User: The target is a recombinase family protein from an unclassified Virgibacillus: MKCVAYVRTASKNNEVALTKQMEMIKEFISEKNWKLDSVYTDVESGVKVNENLHKMIEDAQKGKIDVIVAADTTRILRTKEMANVLGKLYELNKVHLITVDNRINTFLNDDITVLNVYAYLNECEAKVMSQRIKDGKRFKKQKS

The starting antibody Fv, numbered sequentially along each chain, is: VH: QVQLVQSGAEVKKPGASVKVSCKASGYWSLVRNINWVRQAPGQGLEWMGLIPINKQGFNYAQKLQGRVTMTTDTSTSTAYMELRSLRSDDTAVYYCARNPKAKREHYWGQGTLVTVSS VL: DIQMTQSPSSLSASVGDRVTITCKASQNIFINIGWYQQKPGKAPKRLIYSGSKLDSGVPSRFSGSGSGTEFTLTISNLQPEDFATYYCQQYFTEDRTFGQGTKLEIK

Folding the sequences together gives this model.
């Protein structure tokens, strides 16, 4: 079984976050007696956003990946488009998706619509956080 | 109709092994995984394990670790469950169940009675 | 290891009644629960998955609700063919445990 990890951080200087994700994933995979074949890593602070996520999807379409493991849904189900792409690959028997917290586990739960629910929630949380950052910056400017 | 047809009833002695087959009509591409569930006489359902059709990530119930093996043969659209070192409390009806892709019925085989007696 | 506890263990009701079967998980399983019906000598049949979604061909008088640790199967307007044993199953963890079953009998 070709098992891969997807890890992601919003900042290039956050090696601790990437290390934590990898430790969680490796422990999870070890408990299943699976072997980790490769790791796809994205750092969102660059010109090429989601480059390795797209490469991972392409490899899954080619049948090179059996299961994708991520630490949680915020790492891999960030948009409606990603939920749709991963859901289609699952429906075609191309790939399984697991998060370490078992919120997503396509081996156990065959209701693929749950991917869209998490993608929606994650998009909403990102919009709320973006607005709070903008409001914080305006408040600082007004005080100064 | 899509059907799952299981092998016939078996009588085994303690210490022997049994291999139950589960043949699916239709294409393997319509199946996500095969589950195995057993039911002792007069008892409830007991999940035994599953095997995904992509041939990886099978998982067995902890109680059965070391005694059970589940396999699939895509060329014949057949799943197999082998239980080794049989004991009298392994007497049960063994069911396979196929989880189809979305919006299709969850199908079960007809069951296979395995009797373990000396 | 997640335990699933059904209540009641058995239940008597009349045709036309509304009945409720409860399943409690020993830990949060979110919506990862299915409900199954089994008649004597027959294979089980899944009625409900993901807590509340009806499987194909299941009459709308069956409904599921709940999330987290407490879940309910409700059967409205009971019919003669509904007298059977009902099981819940969690599939949040790999051990995919069943509840002990609830036998629904005609009064």
């Amino acid at each position: 079984m070709k098992c891969v990890a997807y890890v992601r951080t919003a900042s290039k200087n956050n090696e601790v976050a990437l290390t934590k994700q990898m430790e969680m994933i490796k422990e999870f995979i070890s408990e299943k007696n699976w072997k980790l074949d490769s790791v796809y890593t994205d750092v969102e602070s660059g010109v090429k956003v989601n480059e390795n996520l797209h490469k991972m999807i392409e490899d899954a379409q080619k049948g090179k990946i059996d299961v994708i493991v991520a630490a949680d849904t915020t790492r891999i189900l960030r948009t409606k488009e990603m939920a749709n792409v991963l859901g289609k690959l699952y429906e075609l028997n191309k790939v399984h998706l697991i998060t370490v917290d078992n919120r997503i586990n396509t081996f156990l739960n065959d209701d693929i619509t749950v991917l869209n629910v998490y993608a929606y929630l994650n998009e909403c949380e990102a919009k709320v956080m973006s607005q709070r950052i903008k409001d914080g910056k305006r408040f600082k400017k007004q005080k100064s | 109709q899509v059907q799952l047809v299981q092998s016939g009833a078996e009588v085994k002695k303690p210490g022997a092994s049994v291999k139950v087959s589960c043949k699916a009509s239709g294409y393997w591409s319509l199946v996500r995984n095969i589950n195995w569930v057993r039911q002792a006489p007069g008892q409830g359902l007991e999940w035994m394990g599953l095997i995904p059709i992509n041939k990886q990530g099978f998982n067995y119930a902890q109680k059965l670790q070391g005694r059970v093996t589940m396999t699939t043969d895509t060329s014949t659209s057949t799943a197999y469950m082998e239980l080794r070192s049989l004991r009298s409390d392994d007497t049960a009806v063994y069911y396979c169940a196929r989880n189809p892709k979305a919006k299709r019925e969850h199908y079960w085989g007809q069951g296979t009675l395995v009797t373990v007696s000396s | 290891d997640i335990q699933m506890t059904q209540s009641p263990s058995s239940l008597s009701a009349s045709v036309g009644d509304r009945v409720t079967i409860t399943c409690k998980a020993s830990q949060n399983i979110f919506i990862n629960i299915g409900w199954y019906q089994q008649k004597p000598g027959k294979a089980p049949k899944r009625l409900i998955y993901s807590g509340s979604k009806l499987d194909s061909g299941v009459p709308s008088r069956f409904s599921g609700s709940g999330s987290g640790t407490e879940f309910t199967l409700t059967i409205s307007n009971l019919q003669p063919e509904d007298f059977a044993t009902y099981y819940c199953q969690q599939y949040f963890t790999e051990d995919r445990t069943f509840g002990q079953g609830t036998k629904l009998e005609i009064k």

Advisor: All structures and binding effects here are computed predictions, not measurements.

User: What happens with heavy-chain arginine 32 to tyrosine and asparagine 54 to valine?

Advisor: This mutant scores below the starting design, which stays the template. Arg32 packs and hydrogen-bonds with target Tyr90 and salt-bridges Glu91, while Asn54 only grazes the target. Losing the arginine may be the cost, but the mutant has no reliable pose.

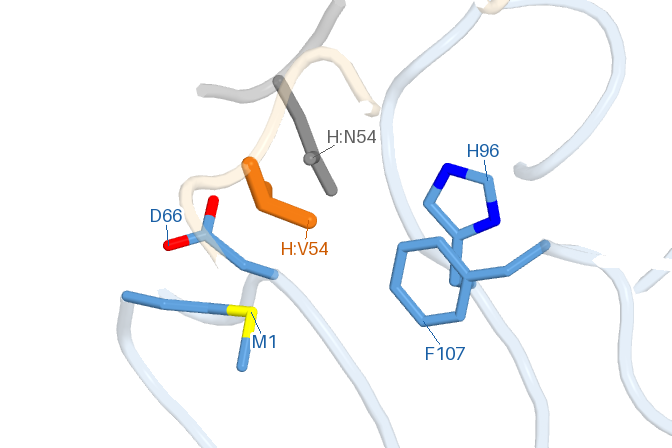
Heavy-chain asparagine 54 to valine is overlaid on the template pose near target Asp66 and His96, with the old side chain gray, the new orange and the target blue. Here and below, any dashes link polar atoms that lie close in one sampled model; the discussion ignores those that don't recur across predictions.

User: And heavy-chain leucine 50 to glycine with lysine 101 to threonine?

Advisor: The predicted effect is negative. In the template, Leu50 brushes target Phe107 and Lys101 rests against target Asn93. The mutant cannot be placed confidently, leaving the cause open.

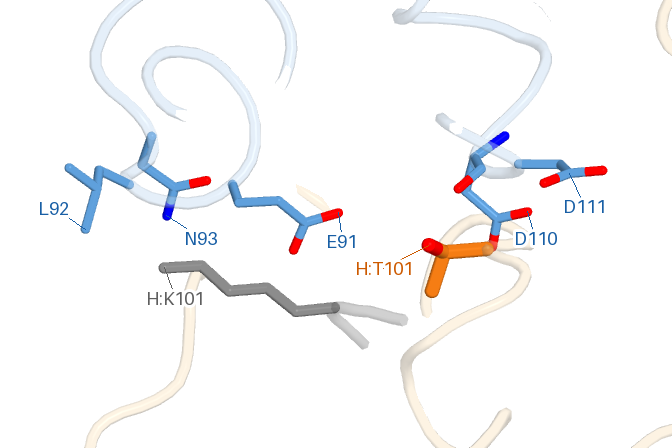
Heavy-chain lysine 101 to threonine is overlaid on the template pose near target Glu91 and Asn93.

User: What about heavy-chain valine 31 to tyrosine and lysine 101 to leucine?

Advisor: The calculation disfavors them. Val31 has no steady contact, and leucine removes a charged side chain beside target Asn93, but the new contacts are uncertain.

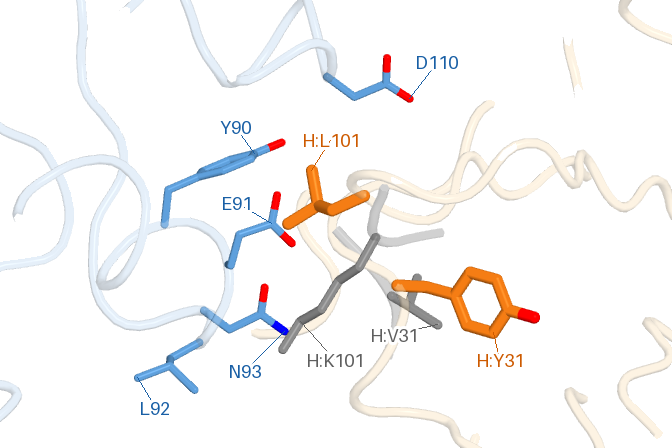
Heavy-chain valine 31 to tyrosine and lysine 101 to leucine are overlaid on the template pose near target Tyr90 and Asn93.

User: Heavy-chain glutamine 56 to proline with light-chain phenylalanine 92 to tyrosine?

Advisor: This pair is expected to reduce affinity. Gln56 lies against target Met1 and Asp66, and Phe92 against target Asn102. No dependable pose shows what replaces those contacts.

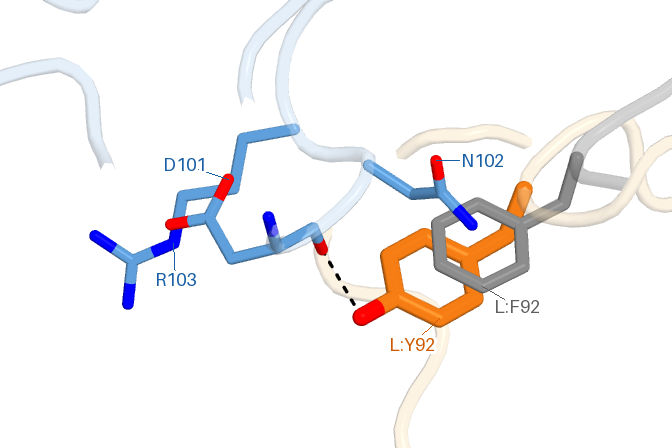
Light-chain phenylalanine 92 to tyrosine appears beside target Asn102.

User: Heavy-chain arginine 32 to leucine and glutamine 56 to tyrosine?

Advisor: They score below the template. Leucine cannot reproduce arginine's salt bridge to target Glu91, a plausible cost, though the binding geometry and the part played by Tyr56 are unresolved.

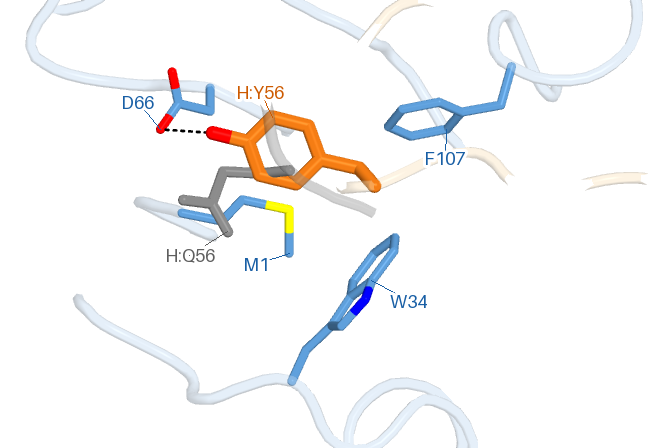
Heavy-chain glutamine 56 to tyrosine appears near target Met1 and Asp66.

User: How about heavy-chain glutamine 56 to proline with glycine 57 to tyrosine?

Advisor: The predicted effect is positive, and this mutant becomes the template. Pro56 keeps contact with target Met1 but not Asp66. Where Gly57 hardly reaches the surface, Tyr57 packs against target Met1, Trp34 and Phe107, a nonpolar patch that likely suits a ring. Heavy-chain Lys55 also gains a salt bridge to target Asp66 and packing against His96 and Phe107.

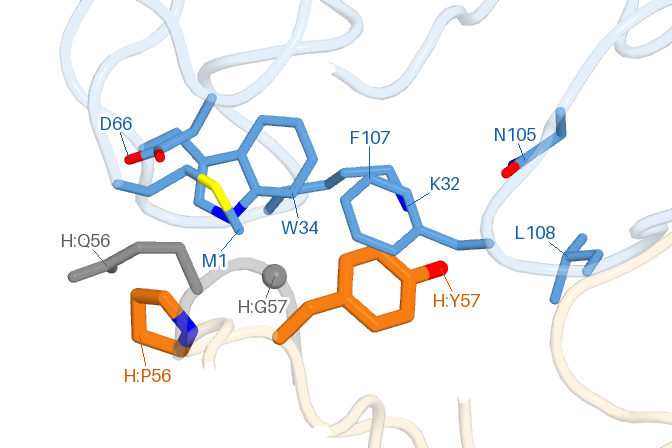
Heavy-chain glutamine 56 to proline and glycine 57 to tyrosine appear with target Met1, Trp34 and Phe107.

User: Heavy-chain leucine 30 to glutamine with light-chain asparagine 32 to tyrosine?

Advisor: This mutant is disfavored by the calculation. Leu30 has no stable contact, and Asn32 only skims target Asn109 in this template. Without a trustworthy pose, the contacts offer no explanation.

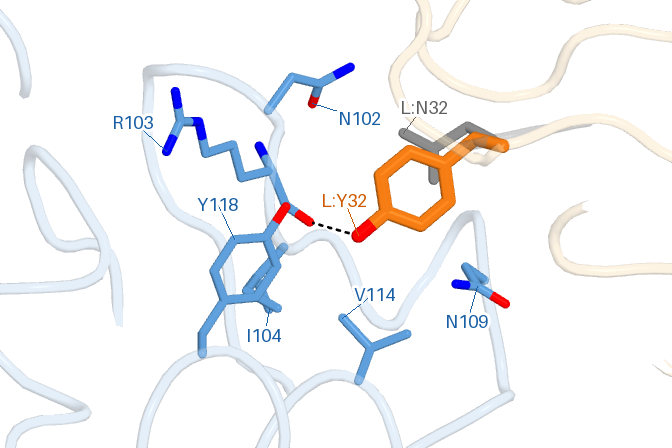
Light-chain asparagine 32 to tyrosine appears near target Asn109.

User: Heavy-chain proline 52 to tyrosine and lysine 101 to proline?

Advisor: The pair scores far above the template and replaces it. In CDR-H2, Pro52 packs only against target Phe107, whereas Tyr52 also reaches target His96 and hydrogen-bonds to the backbone of Thr106 and Phe107. In CDR-H3, Pro101 makes no steady contact, giving up the salt bridge Lys101 forms with target Glu91 in the outgoing template. The tyrosine's ring and hydroxyl plausibly outweigh that loss, but neither mutation is tested alone.

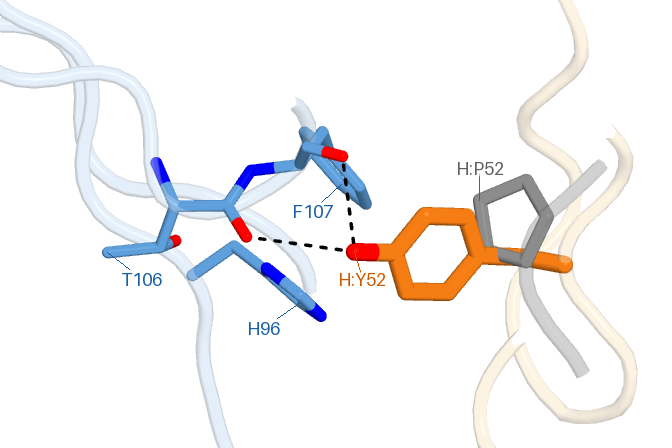
Heavy-chain proline 52 to tyrosine appears with target His96, Thr106 and Phe107.

User: Heavy-chain arginine 32 to tryptophan with light-chain serine 50 to tyrosine?

Advisor: The predicted effect is strongly negative. Trp32 still lies against target Tyr90 but lacks arginine's hydrogen bonds to Asn93 and the backbone of Tyr90 and Glu91. Tyr50 trades serine's hydrogen bond to target Asp111 for contacts with Asn109 and Val114. Light-chain Tyr49 gains a bond to that aspartate, but light-chain Lys53 loses its salt bridge there. Aromatic bulk seems a poor substitute for these polar links.

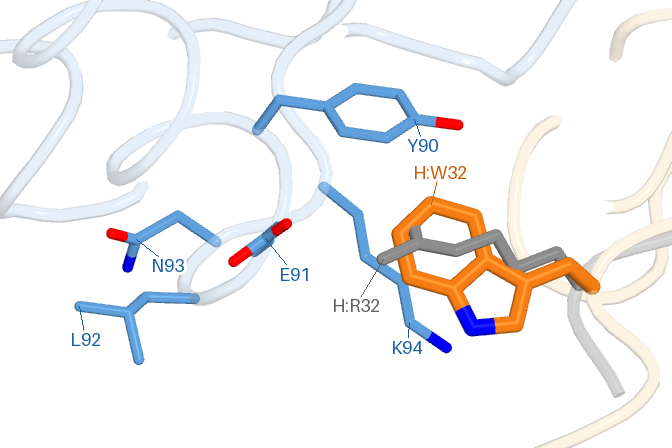
Heavy-chain arginine 32 to tryptophan appears with target Tyr90, Glu91 and Asn93.

User: Heavy-chain lysine 55 to arginine with light-chain phenylalanine 92 to serine?

Advisor: The calculation disfavors this combination. Arg55 preserves the salt bridge to target Asp66 but loses packing against His96. Ser92 keeps the backbone hydrogen bond to target Asn102 without the ring's packing. Either loss could matter.

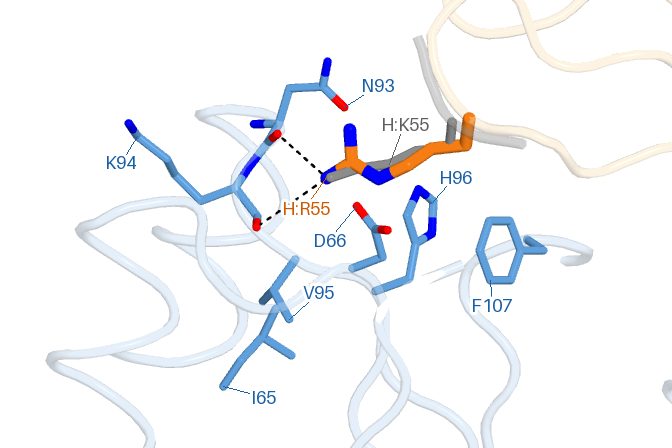
Heavy-chain lysine 55 to arginine appears with target Asp66 and His96.

User: Heavy-chain proline 56 to methionine and tyrosine 57 to isoleucine?

Advisor: This mutant scores far below the template. Met56 loses proline's contact with target Met1, Ile57 no longer reaches target Trp34, and heavy-chain Lys55 leaves target Phe107. The nonpolar patch appears less well covered.

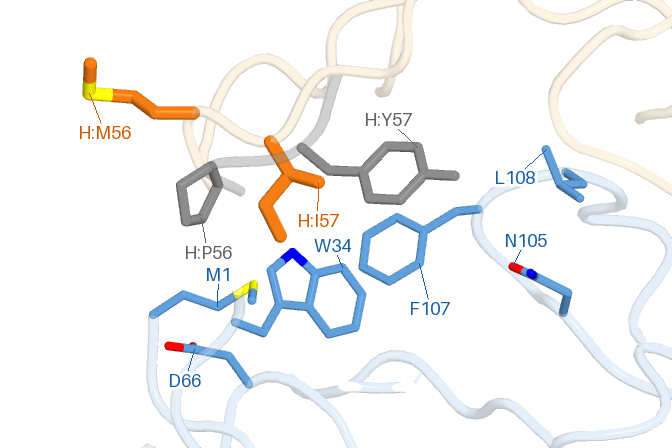
Heavy-chain proline 56 to methionine and tyrosine 57 to isoleucine appear with target Met1, Trp34 and Phe107.

User: What of light-chain phenylalanine 30 to threonine and phenylalanine 92 to serine?

Advisor: They are expected to reduce affinity. Phe30 rests on target Arg103, while Thr30 meets target Tyr118 instead. Ser92 loses both packing and hydrogen bonding with target Asn102. The smaller side chains probably cover this target loop less well.

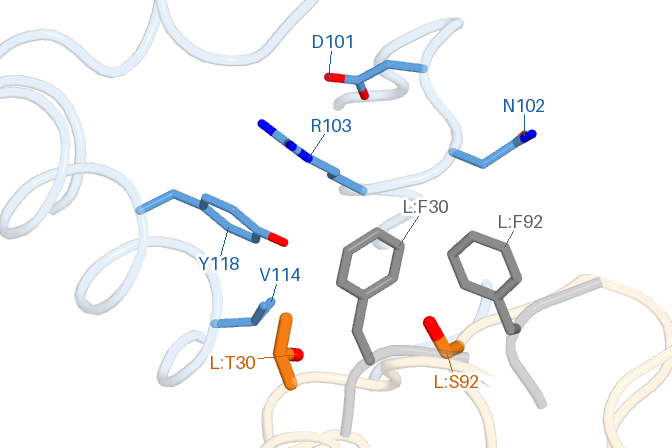
Light-chain phenylalanine 30 to threonine and phenylalanine 92 to serine appear with target Asn102, Arg103 and Tyr118.

User: Light-chain phenylalanine 92 to tyrosine and threonine 93 to serine?

Advisor: The calculation favors this CDR-L3 pair, making it the new template. Tyr92 keeps phenylalanine's packing and backbone hydrogen bond with target Asn102, and Ser93, like threonine, only grazes the target. Such similar contacts do not explain the gain.

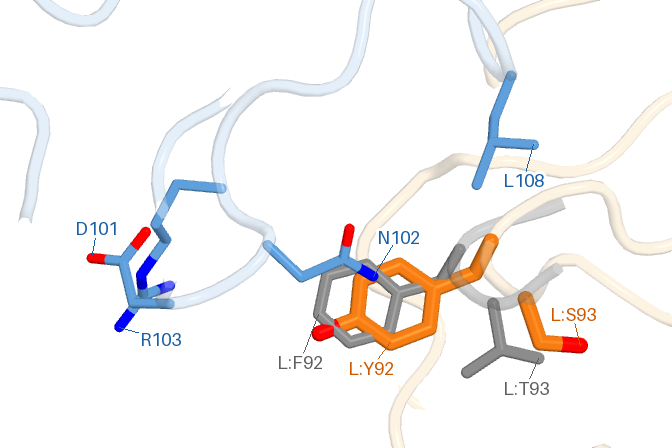
Light-chain phenylalanine 92 to tyrosine and threonine 93 to serine appear with target Asn102 and Leu108.

User: Heavy-chain tyrosine 52 to leucine and tyrosine 57 to methionine?

Advisor: They are expected to reduce affinity sharply. No convincing pose emerges, but removing both rings from beside target Phe107, along with the hydroxyl of heavy-chain Tyr52, is a likely cause.

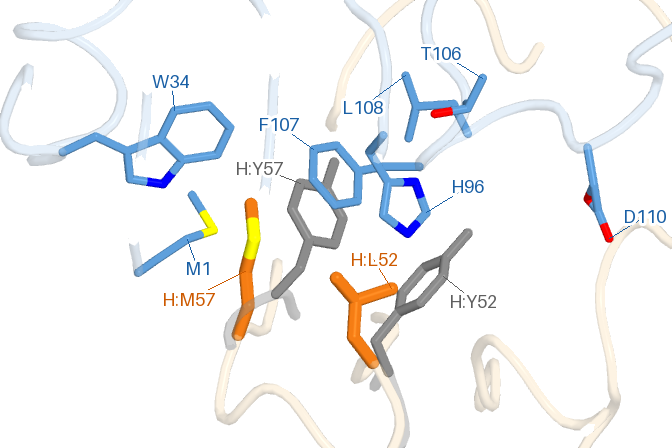
Heavy-chain tyrosine 52 to leucine and tyrosine 57 to methionine appear with target Trp34, His96 and Phe107.

User: Heavy-chain asparagine 99 to serine with light-chain serine 50 to aspartate?

Advisor: The predicted effect is negative. Either residue at 99 merely brushes target Asp110. Asp50 hydrogen-bonds to target Asn109 but puts a negative charge beside Asp111, serine's former partner, which suggests repulsion.

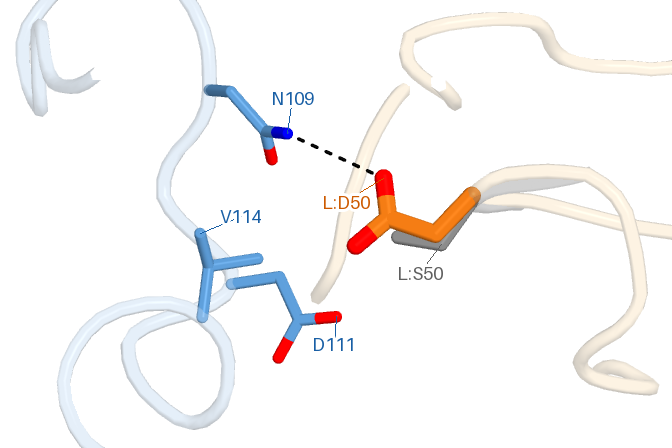
Light-chain serine 50 to aspartate appears with target Asn109 and Asp111.

User: Heavy-chain tyrosine 57 to phenylalanine with light-chain serine 50 to arginine?

Advisor: This mutant is strongly disfavored by the calculation. Phe57 retains tyrosine's packing and adds target Leu108. Arg50 salt-bridges target Asp111, but light-chain Lys53 loses its own bridge there and its hydrogen bond to target Thr113. Arginine may displace a useful neighbor, though the missing tyrosine hydroxyl could also count.

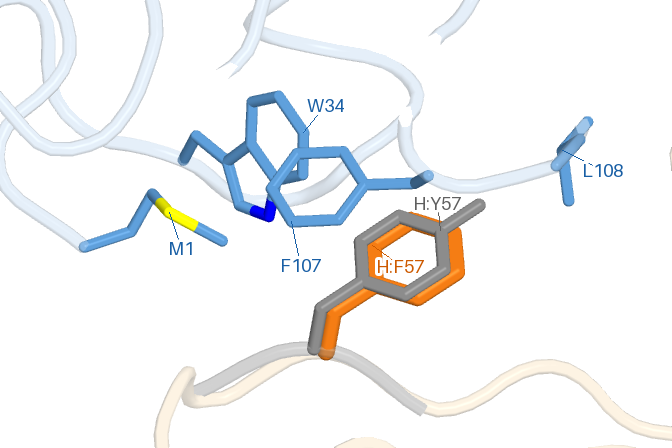
Heavy-chain tyrosine 57 to phenylalanine appears with target Met1, Trp34, Phe107 and Leu108.

User: Heavy-chain lysine 55 to asparagine and proline 56 to tryptophan?

Advisor: They score far below the template. Asn55 keeps none of lysine's contacts, including the salt bridge to target Asp66. Trp56 touches more of the target than proline, yet heavy-chain Tyr52 loses its bonds to the target backbone. The new contacts apparently cannot repay these losses.

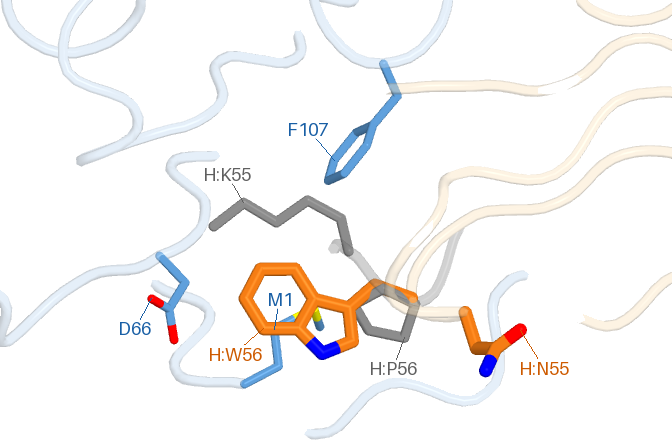
Heavy-chain lysine 55 to asparagine and proline 56 to tryptophan appear near target Met1, Asp66 and Phe107, with the template overlaid on the new pose.

User: Which design is best overall?

Advisor: The best carries heavy-chain Tyr52, Pro56, Tyr57 and Pro101 with light-chain Tyr92 and Ser93. It scores far above the start, with a confidently predicted interface: VH: QVQLVQSGAEVKKPGASVKVSCKASGYWSLVRNINWVRQAPGQGLEWMGLIYINKPYFNYAQKLQGRVTMTTDTSTSTAYMELRSLRSDDTAVYYCARNPPAKREHYWGQGTLVTVSS VL: DIQMTQSPSSLSASVGDRVTITCKASQNIFINIGWYQQKPGKAPKRLIYSGSKLDSGVPSRFSGSGSGTEFTLTISNLQPEDFATYYCQQYYSEDRTFGQGTKLEIK

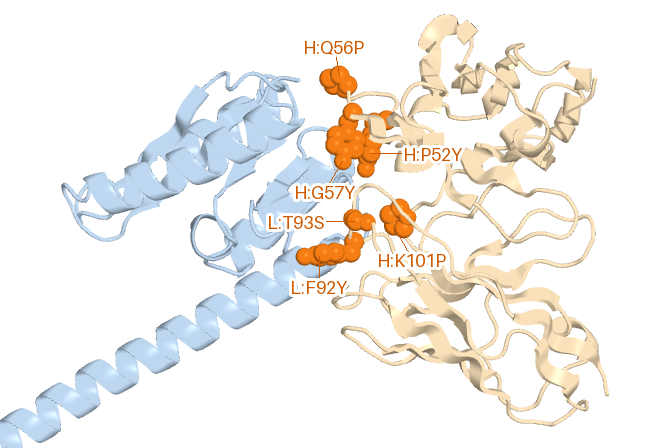
The whole complex shows the target in pale blue, the binder in pale orange and the mutated side chains as orange spheres.

User: What does this target want from a binder?

Advisor: The predictions favor tyrosines at heavy-chain 52 and 57 around target Phe107, with Pro56 against target Met1. They also favor positive side chains nearby: heavy-chain Lys55 at target Asp66, and heavy-chain Arg32 at target Tyr90 and Glu91.

On the light chain, they favor rings at 30 and 92 against target Arg103 and Asn102, and a small, polar Ser50 that lets Lys53 pair with target Asp111. Since the mutations come in pairs, these preferences are inferences, but the calculations argue against removing those rings or salt bridges, or adding bulk or charge at light-chain 50.